Reshaping a nanobody against the chaperone HdeA

The target was the acid stress chaperone HdeA from Gammaproteobacteria: MKKLTLALFISGFALSAQASEYPAKCKELIDLTFEAAELQPEIKAQLGMTKEEMLKVSEDAWKTMSDADKQSALAGCKAAAEQQKQVVEALKAQKK

The starting binder was a nanobody: QVQLVESGGGLVQAGGSLRLSCAASGYTSRIALMGWFRQAPGKEREGVAAMRSGSGTTLYADSVKGRFTISRDKGKNTVYLQMDSLKPEDTATYYCAAYAFNPSGLLELHWGQGTQVTVSS

Computed backbone of the complex, before any changes:
């Protein structure tokens, strides 16, 4: 099966559709952080913005970040999202 | 890592104008949003105006729309708040604030020292 035409189409389409997009792991970290904050009112107040606002501000800034800063942020998001899952699980157990 | 210094506060009569400045220094490349909050005695700190670093999109509290204008210099490290048609209820300590990415990739809030704005009737 020859895939050259499909590969060119997919490559061009994928690059235009996914280039510079804010990473899913960083979106997950934001979601988890606000989920934990709903269970801890004083922490929620310290965030100072809504989840929707934080996502929009983060996505906007991501577009102008250097590649080095993007790679560092993605690595941080991956590690922190895993830790934040455990925090949310523990907080839910305490609220029962 | 990010330091914010406000200036431009003072005493002004109702209907008057003031211009606040906030200079950012340190790791300013990680700033995603800069803006202004205010706090009057006995009240909670509230957002006034903000500007996104990437797009330059502005946000305003309803109470100041049409009267206050946020702007920035070409270097994007200094933001300004032009305050026109000032009212006694605008009296507060005004704080520059910035959201900047921390090592975990989350936005973290940084505060300036505050500058006093007093509007007399």
């Amino acid at each position: 099966m020859k895939k050259l035409t499909l590969a060119l189409f997919i490559s061009g389409f994928a690059l235009s559709a996914q280039a510079s997009e804010y990473p899913a792991k960083c979106k997950e970290l934001i979601d988890l952080t606000f989920e934990a904050a709903e269970l801890q009112p004083e922490i929620k107040a310290q965030l100072g913005m809504t989840k929707e606002e934080m996502l929009k501000v983060s996505e906007d800034a991501w577009k102008t970040m250097s590649d080095a800063d993007k790679q560092s942020a993605l690595a941080g998001c991956k590690a922190a999202a895993e830790q934040q899952k455990q925090v949310v699980e523990a907080l839910k157990a305490q609220k029962k | 890592q990010v330091q914010l210094v406000e200036s431009g506060g003072g005493l002004v009569q109702a209907g008057g104008s003031l211009r606040l400045s906030c200079a950012a220094s340190g790791y300013t490349s990680r700033i995603a949003l800069m803006g202004w909050f205010r706090q009057a005695p006995g009240k909670e700190r509230e957002g006034v105006a903000a500007m996104r670093s990437g797009s330059g999109t502005t946000l305003y509290a309803d109470s100041v729309k049409g009267r206050f204008t946020i702007s920035r210099d070409k270097g994007k490290n200094t933001v300004y708040l032009q305050m026109d048609s000032l009212k006694p209820e605008d009296t507060a300590t005004y704080y520059c604030a910035a959201y900047a990415f921390n090592p975990s990739g989350l936005l973290e809030l940084h505060w300036g020292q505050g500058t006093q704005v007093t509007v007399s009737s």

The site was mostly helical. From the nanobody's CDR3 loop, Phe101, Leu106 and Leu107 met a largely nonpolar surface that included target Leu29, Ile30, Met54, Val57 and Met65, while CDR2 hydrogen-bonded to target Asp60. Residues are numbered sequentially along each chain, not by an antibody scheme. All structures and binding outcomes here were predicted, and none was checked by experiment.

Trial 1 applied Tyr99Ile+Leu106Ile to the starting nanobody, the first working design. Tyr99 hydrogen-bonded to the backbone of target Leu47 and Gly48 and rested on Met49, while Leu106 met target Leu29, Ile30 and Thr33. The variant scored far below the working design. It had no reliable pose, though isoleucine's side chain could not have kept those hydrogen bonds.

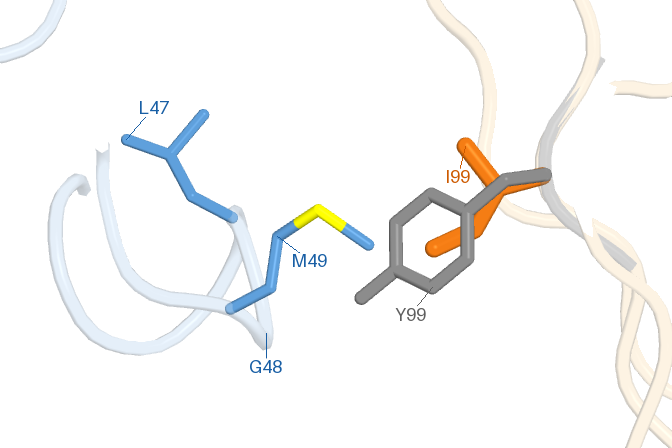
Tyr99Ile overlaid on the earlier pose, with the old side chain gray, the new one orange, and target Leu47, Gly48 and Met49 blue. These views use one predicted model apiece and draw its polar contacts as dashes; some don't hold up in repeat predictions, and the text doesn't count them.

Trial 2 was Ser55Phe+Phe101Leu. Ser55 hydrogen-bonded to target Asp60, and Phe101 lay against target Ser58, Ala61 and Met65. Predicted binding weakened sharply, and the complex could not be modelled with confidence. Losing either the hydroxyl or the ring may have been responsible.

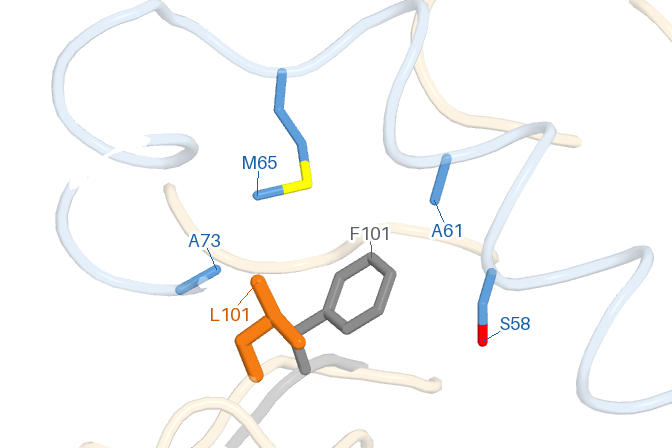
Phe101Leu beside target Ser58, Ala61 and Met65.

Trial 3, Gly54Lys+Phe101Met, changed the same phenylalanine and a glycine whose backbone bonded to target Asp60. It scored far lower, with no dependable placement. Lysine may have strained the CDR2 turn, or flexible methionine may have been a poor substitute for a flat ring.

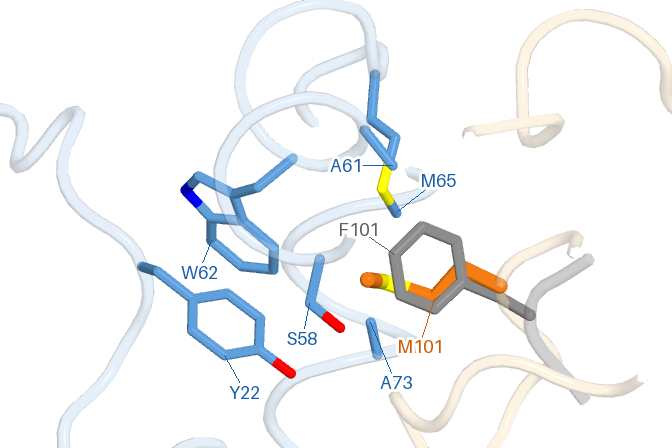
Phe101Met near target Ser58, Ala61, Trp62 and Met65.

In trial 4, Tyr99Leu+Gly105Tyr replaced the tyrosine at the target's Leu47 loop and a glycine that grazed target Tyr22, Ala73 and Cys77. The pair was predicted to weaken binding greatly. No trustworthy pose emerged, but losing the hydrogen-bond donor at 99 was again a plausible cause.

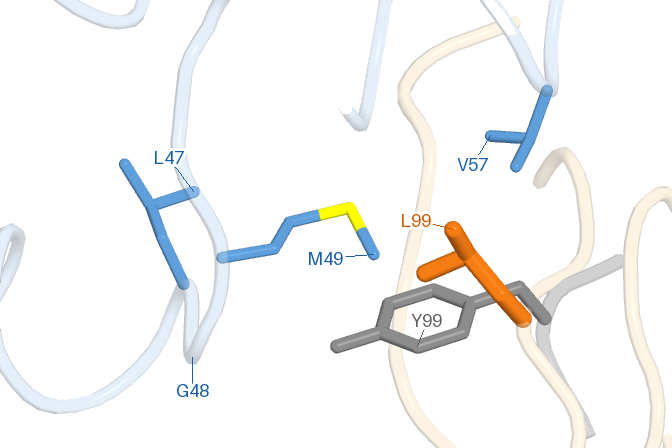
Tyr99Leu with target Leu47, Gly48 and Met49.

Trial 5 combined Arg52Phe+Leu106Ile. Arg52 leaned on target Asp60, and Leu106 sat on the target's Leu29 patch. This scored far below the working design and left the pose uncertain. Isoleucine branches closer to the backbone than leucine and may have fitted poorly, though the ring at 52 could also have been the obstacle.

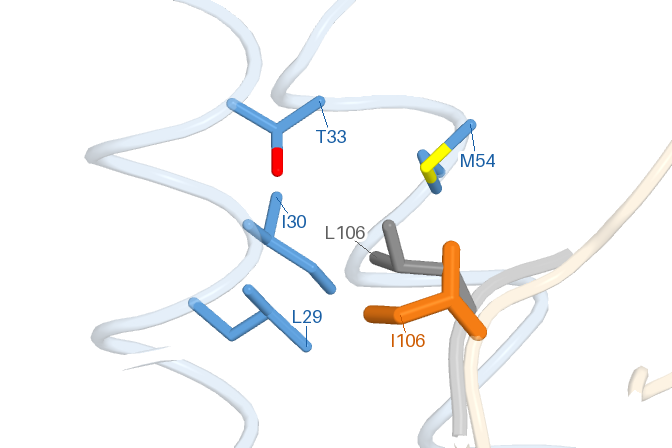
Leu106Ile overlaid on the earlier pose, near target Leu29, Ile30 and Thr33.

Trial 6, Ala32Ile+Arg52Ser, altered that arginine and a CDR1 alanine in faint contact with target Val57 and Ala61. Predicted binding fell steeply, and no clear pose was found. Isoleucine may have crowded the helix, or serine may have covered too little of it.

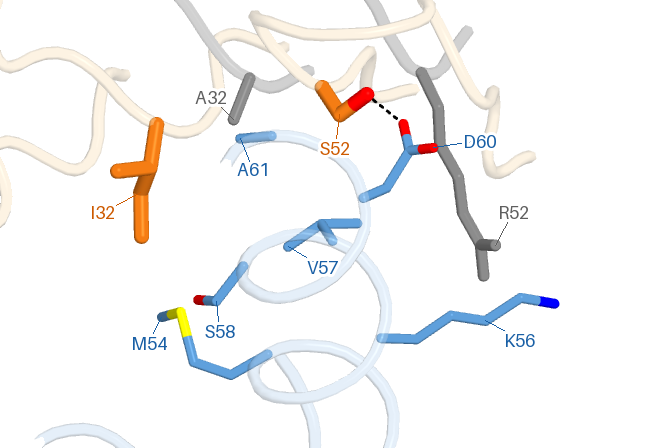
Ala32Ile+Arg52Ser with target Val57, Asp60 and Ala61.

Trial 7 was Arg30Gly+Tyr99Phe. Arg30 formed a salt bridge with target Asp69, and Tyr99 bonded to the target's loop backbone. The variant scored below the working design. Its placement was unresolved, but each replacement removed a polar group that had been in use, which probably mattered.

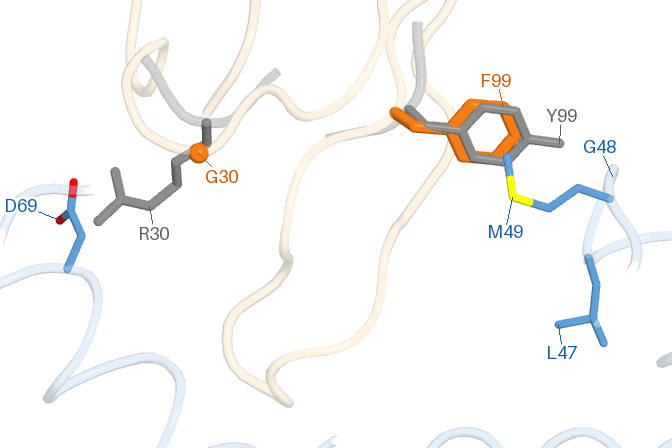
Arg30Gly+Tyr99Phe with target Leu47, Gly48, Met49 and Asp69.

Trial 8, Ala32Thr+Phe101Tyr, changed two residues facing target Ala61. It scored far lower and gave no convincing pose. Both replacements added bulk and a hydroxyl, which a snug, mostly nonpolar spot might not accommodate.

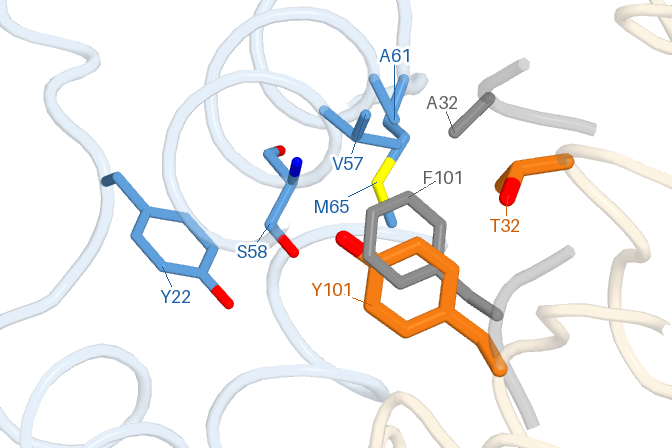
Ala32Thr+Phe101Tyr around target Val57, Ala61 and Met65.

Trial 9 made Arg52Leu+Tyr99Arg, at the positions touching target Asp60 and the Leu47 loop. The pair was predicted to strengthen binding and became the working design. Leu52 contacted target Val57 as well as Asp60, while Arg99 hydrogen-bonded to the backbone of target Leu47 and lay along Met49. Leucine likely suited the nonpolar valine, and arginine, like tyrosine, offers a donor at the end of a long side chain. Neither replacement was tested alone.

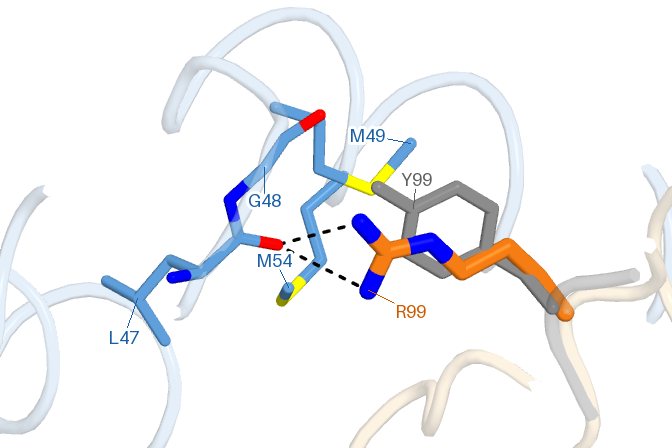
Tyr99Arg beside target Leu47, Gly48 and Met49.

Trial 10 introduced Ser53Arg+Leu59Tyr in CDR2. Ser53 only brushed target Asp60, and Leu59 had no consistent partner. The variant scored above the working design and took its place. Arg53 still only brushed Asp60, whereas Tyr59 hydrogen-bonded to target Lys56. That bond was the visible gain, although a positive charge near the aspartate may also have helped.

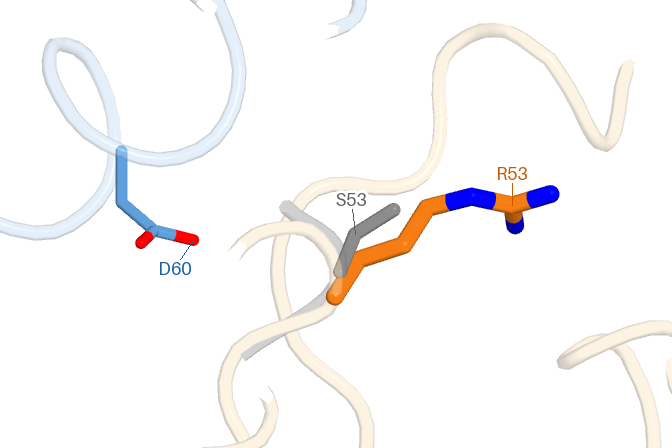
Ser53Arg near target Asp60.

Trial 11 was Ser29Asn+Ser104His. Ser29 hydrogen-bonded to target Asp69, and Ser104 skimmed target Leu29, Gly76, Cys77 and Ala80. Predicted binding weakened. Asn29 kept the bond and His104 settled against target Ala80, so the contacts did not explain the drop.

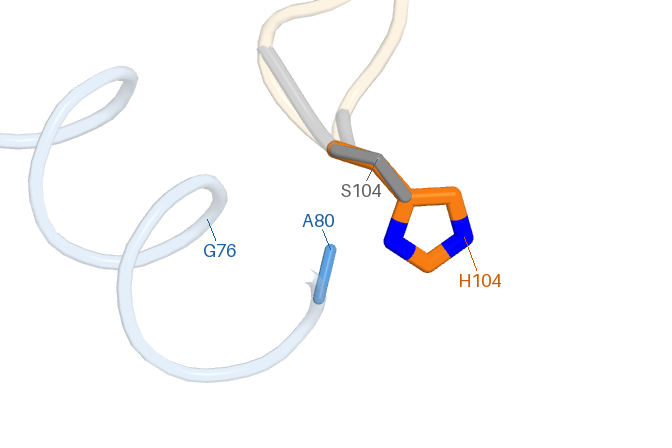
Ser104His with target Gly76 and Ala80.

Trial 12, Ser104Asn+Gly105Trp, changed the same CDR3 serine and its neighboring glycine, both only lightly engaged near target Cys77. It scored above the working design, and both replacements were carried forward. Asn104 met target Ala80, and Trp105 spread across target Met65, Asp69, Ser72, Ala73, Gly76 and Cys77. The pose shifted, and binder Leu107 also reached target Met49. The small residues on this helical face probably left room for a broad ring, though tryptophan's contribution was not isolated.

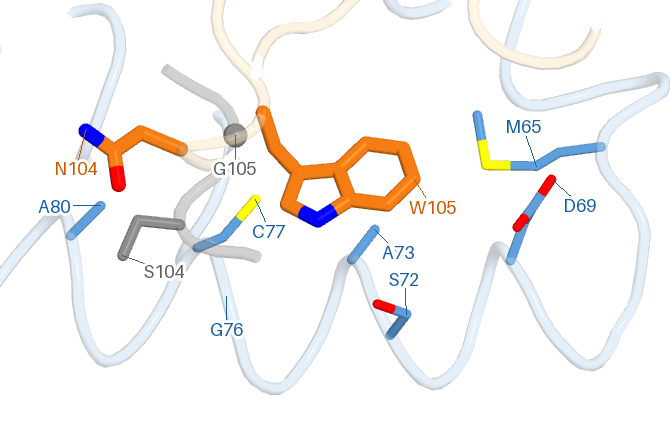
Ser104Asn+Gly105Trp with target Met65, Ser72, Ala73, Gly76 and Ala80.

Trial 13 tested Leu33Asn+Leu107Phe. Leu33 touched target Phe9 and Val57, and Leu107 touched target Met49, Met54 and Val57. The result fell far below the working design, without a reliable pose. Burying a polar amide or forcing a ring into a leucine's space could each have disrupted this hydrophobic cluster.

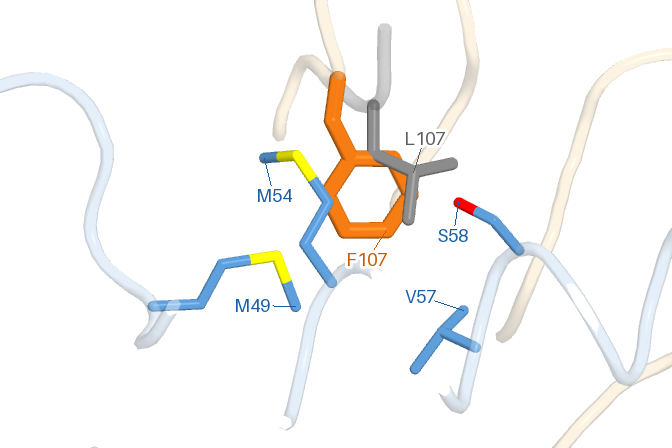
Leu107Phe overlaid on the earlier pose, near target Met49, Met54 and Val57.

In trial 14, Tyr59Val+Leu107Ile altered Leu107 again, along with the tyrosine that bonded to target Lys56 and by then rested on Phe13. Binding was predicted to be much weaker. Val59 touched target Phe9 and Phe13 but made no hydrogen bond, and Ile107 met target Val57 and Ser58, leaving both methionines. Either loss could have been costly.

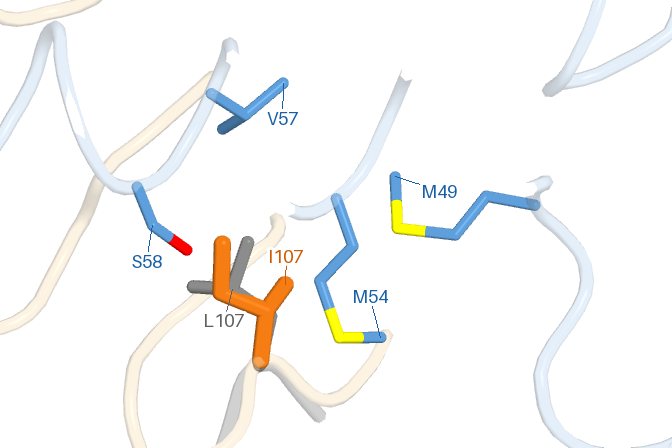
Leu107Ile with target Met49, Met54, Val57 and Ser58.

Trial 15, Tyr59Leu+Leu106Val, changed the same tyrosine and shortened the leucine lying on target Leu29, Ile30 and Thr33. It scored far lower. Leu59 found no stable contact, and Val106 retained only target Leu29. The pose moved, separating binder Trp105 from target Asp69 and binder Leu107 from target Met49, which suggested that the damage spread beyond the replaced residues.

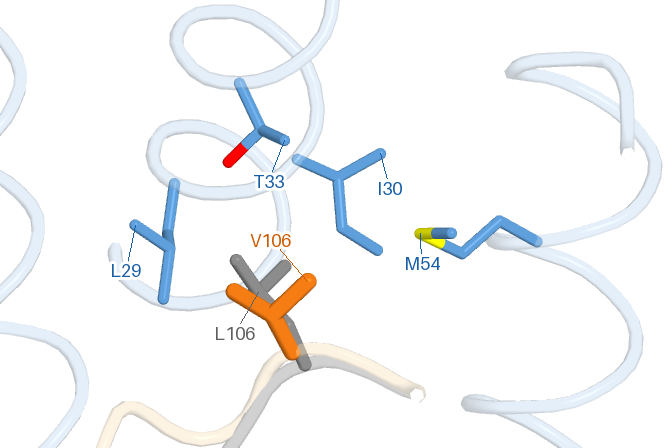
Leu106Val with target Leu29, Ile30 and Thr33.

Trial 16 was Leu52Trp+Tyr59Phe. Leu52 sat against target Val57 and Asp60, and Tyr59 engaged target Phe13 and Lys56. Predicted binding dropped sharply, and the nanobody could not be placed with confidence. Tryptophan may have been too large, and phenylalanine lacked the hydroxyl for the lysine.

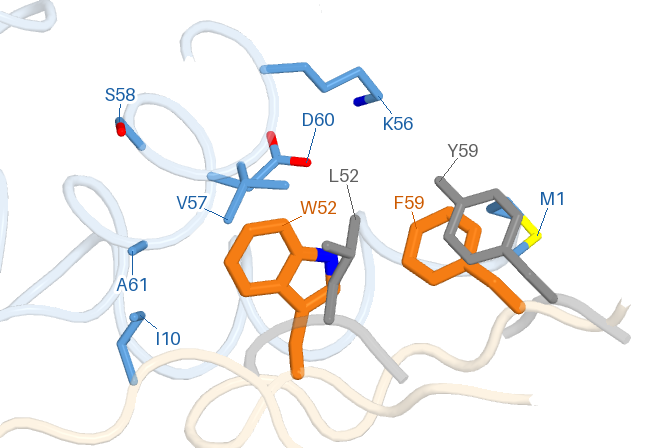
Leu52Trp+Tyr59Phe near target Lys56, Val57 and Asp60.

The best design was therefore the one from trial 12, which scored far above the start and had a confidently predicted interface. It carried Arg52Leu+Ser53Arg+Leu59Tyr+Tyr99Arg+Ser104Asn+Gly105Trp: QVQLVESGGGLVQAGGSLRLSCAASGYTSRIALMGWFRQAPGKEREGVAAMLRGSGTTYYADSVKGRFTISRDKGKNTVYLQMDSLKPEDTATYYCAARAFNPNWLLELHWGQGTQVTVSS

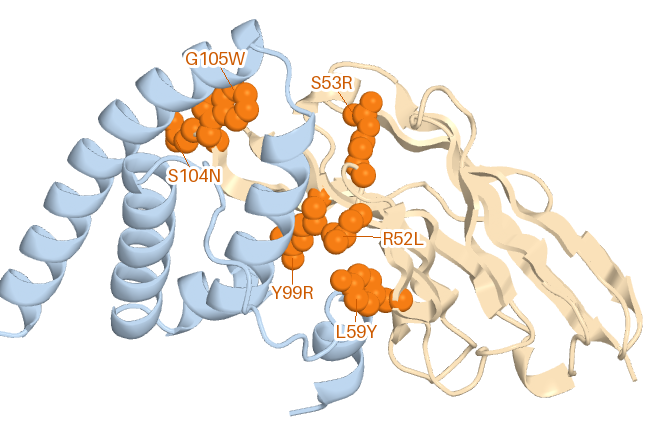
The final complex, with the target pale blue, the binder pale orange and the side chains that differ from the start as orange spheres.

For this target, the predictions favored a closely fitted hydrophobic center. In CDR3, that meant Phe101 against target Ala61 and Met65, Leu106 against target Leu29 and Ile30, Leu107 among target Met49, Met54 and Val57, and a broad Trp105, paired with Asn104, over the small residues around target Gly76. Binder Leu33 and Leu52 also covered target Val57, while binder Phe37 and Ala50 met target Phe9.

Around that center, they favored hydrogen bonds: Gly54 and Ser55 to target Asp60, Tyr59 to target Lys56, and a long donor such as Arg99 to the backbone of target Leu47 and Gly48. They disfavored variants that removed these polar groups, put a ring at binder position 52, or reshaped 101, 106 or 107, even by as little as leucine to isoleucine. Because replacements always came in pairs, each single-position preference remains an inference.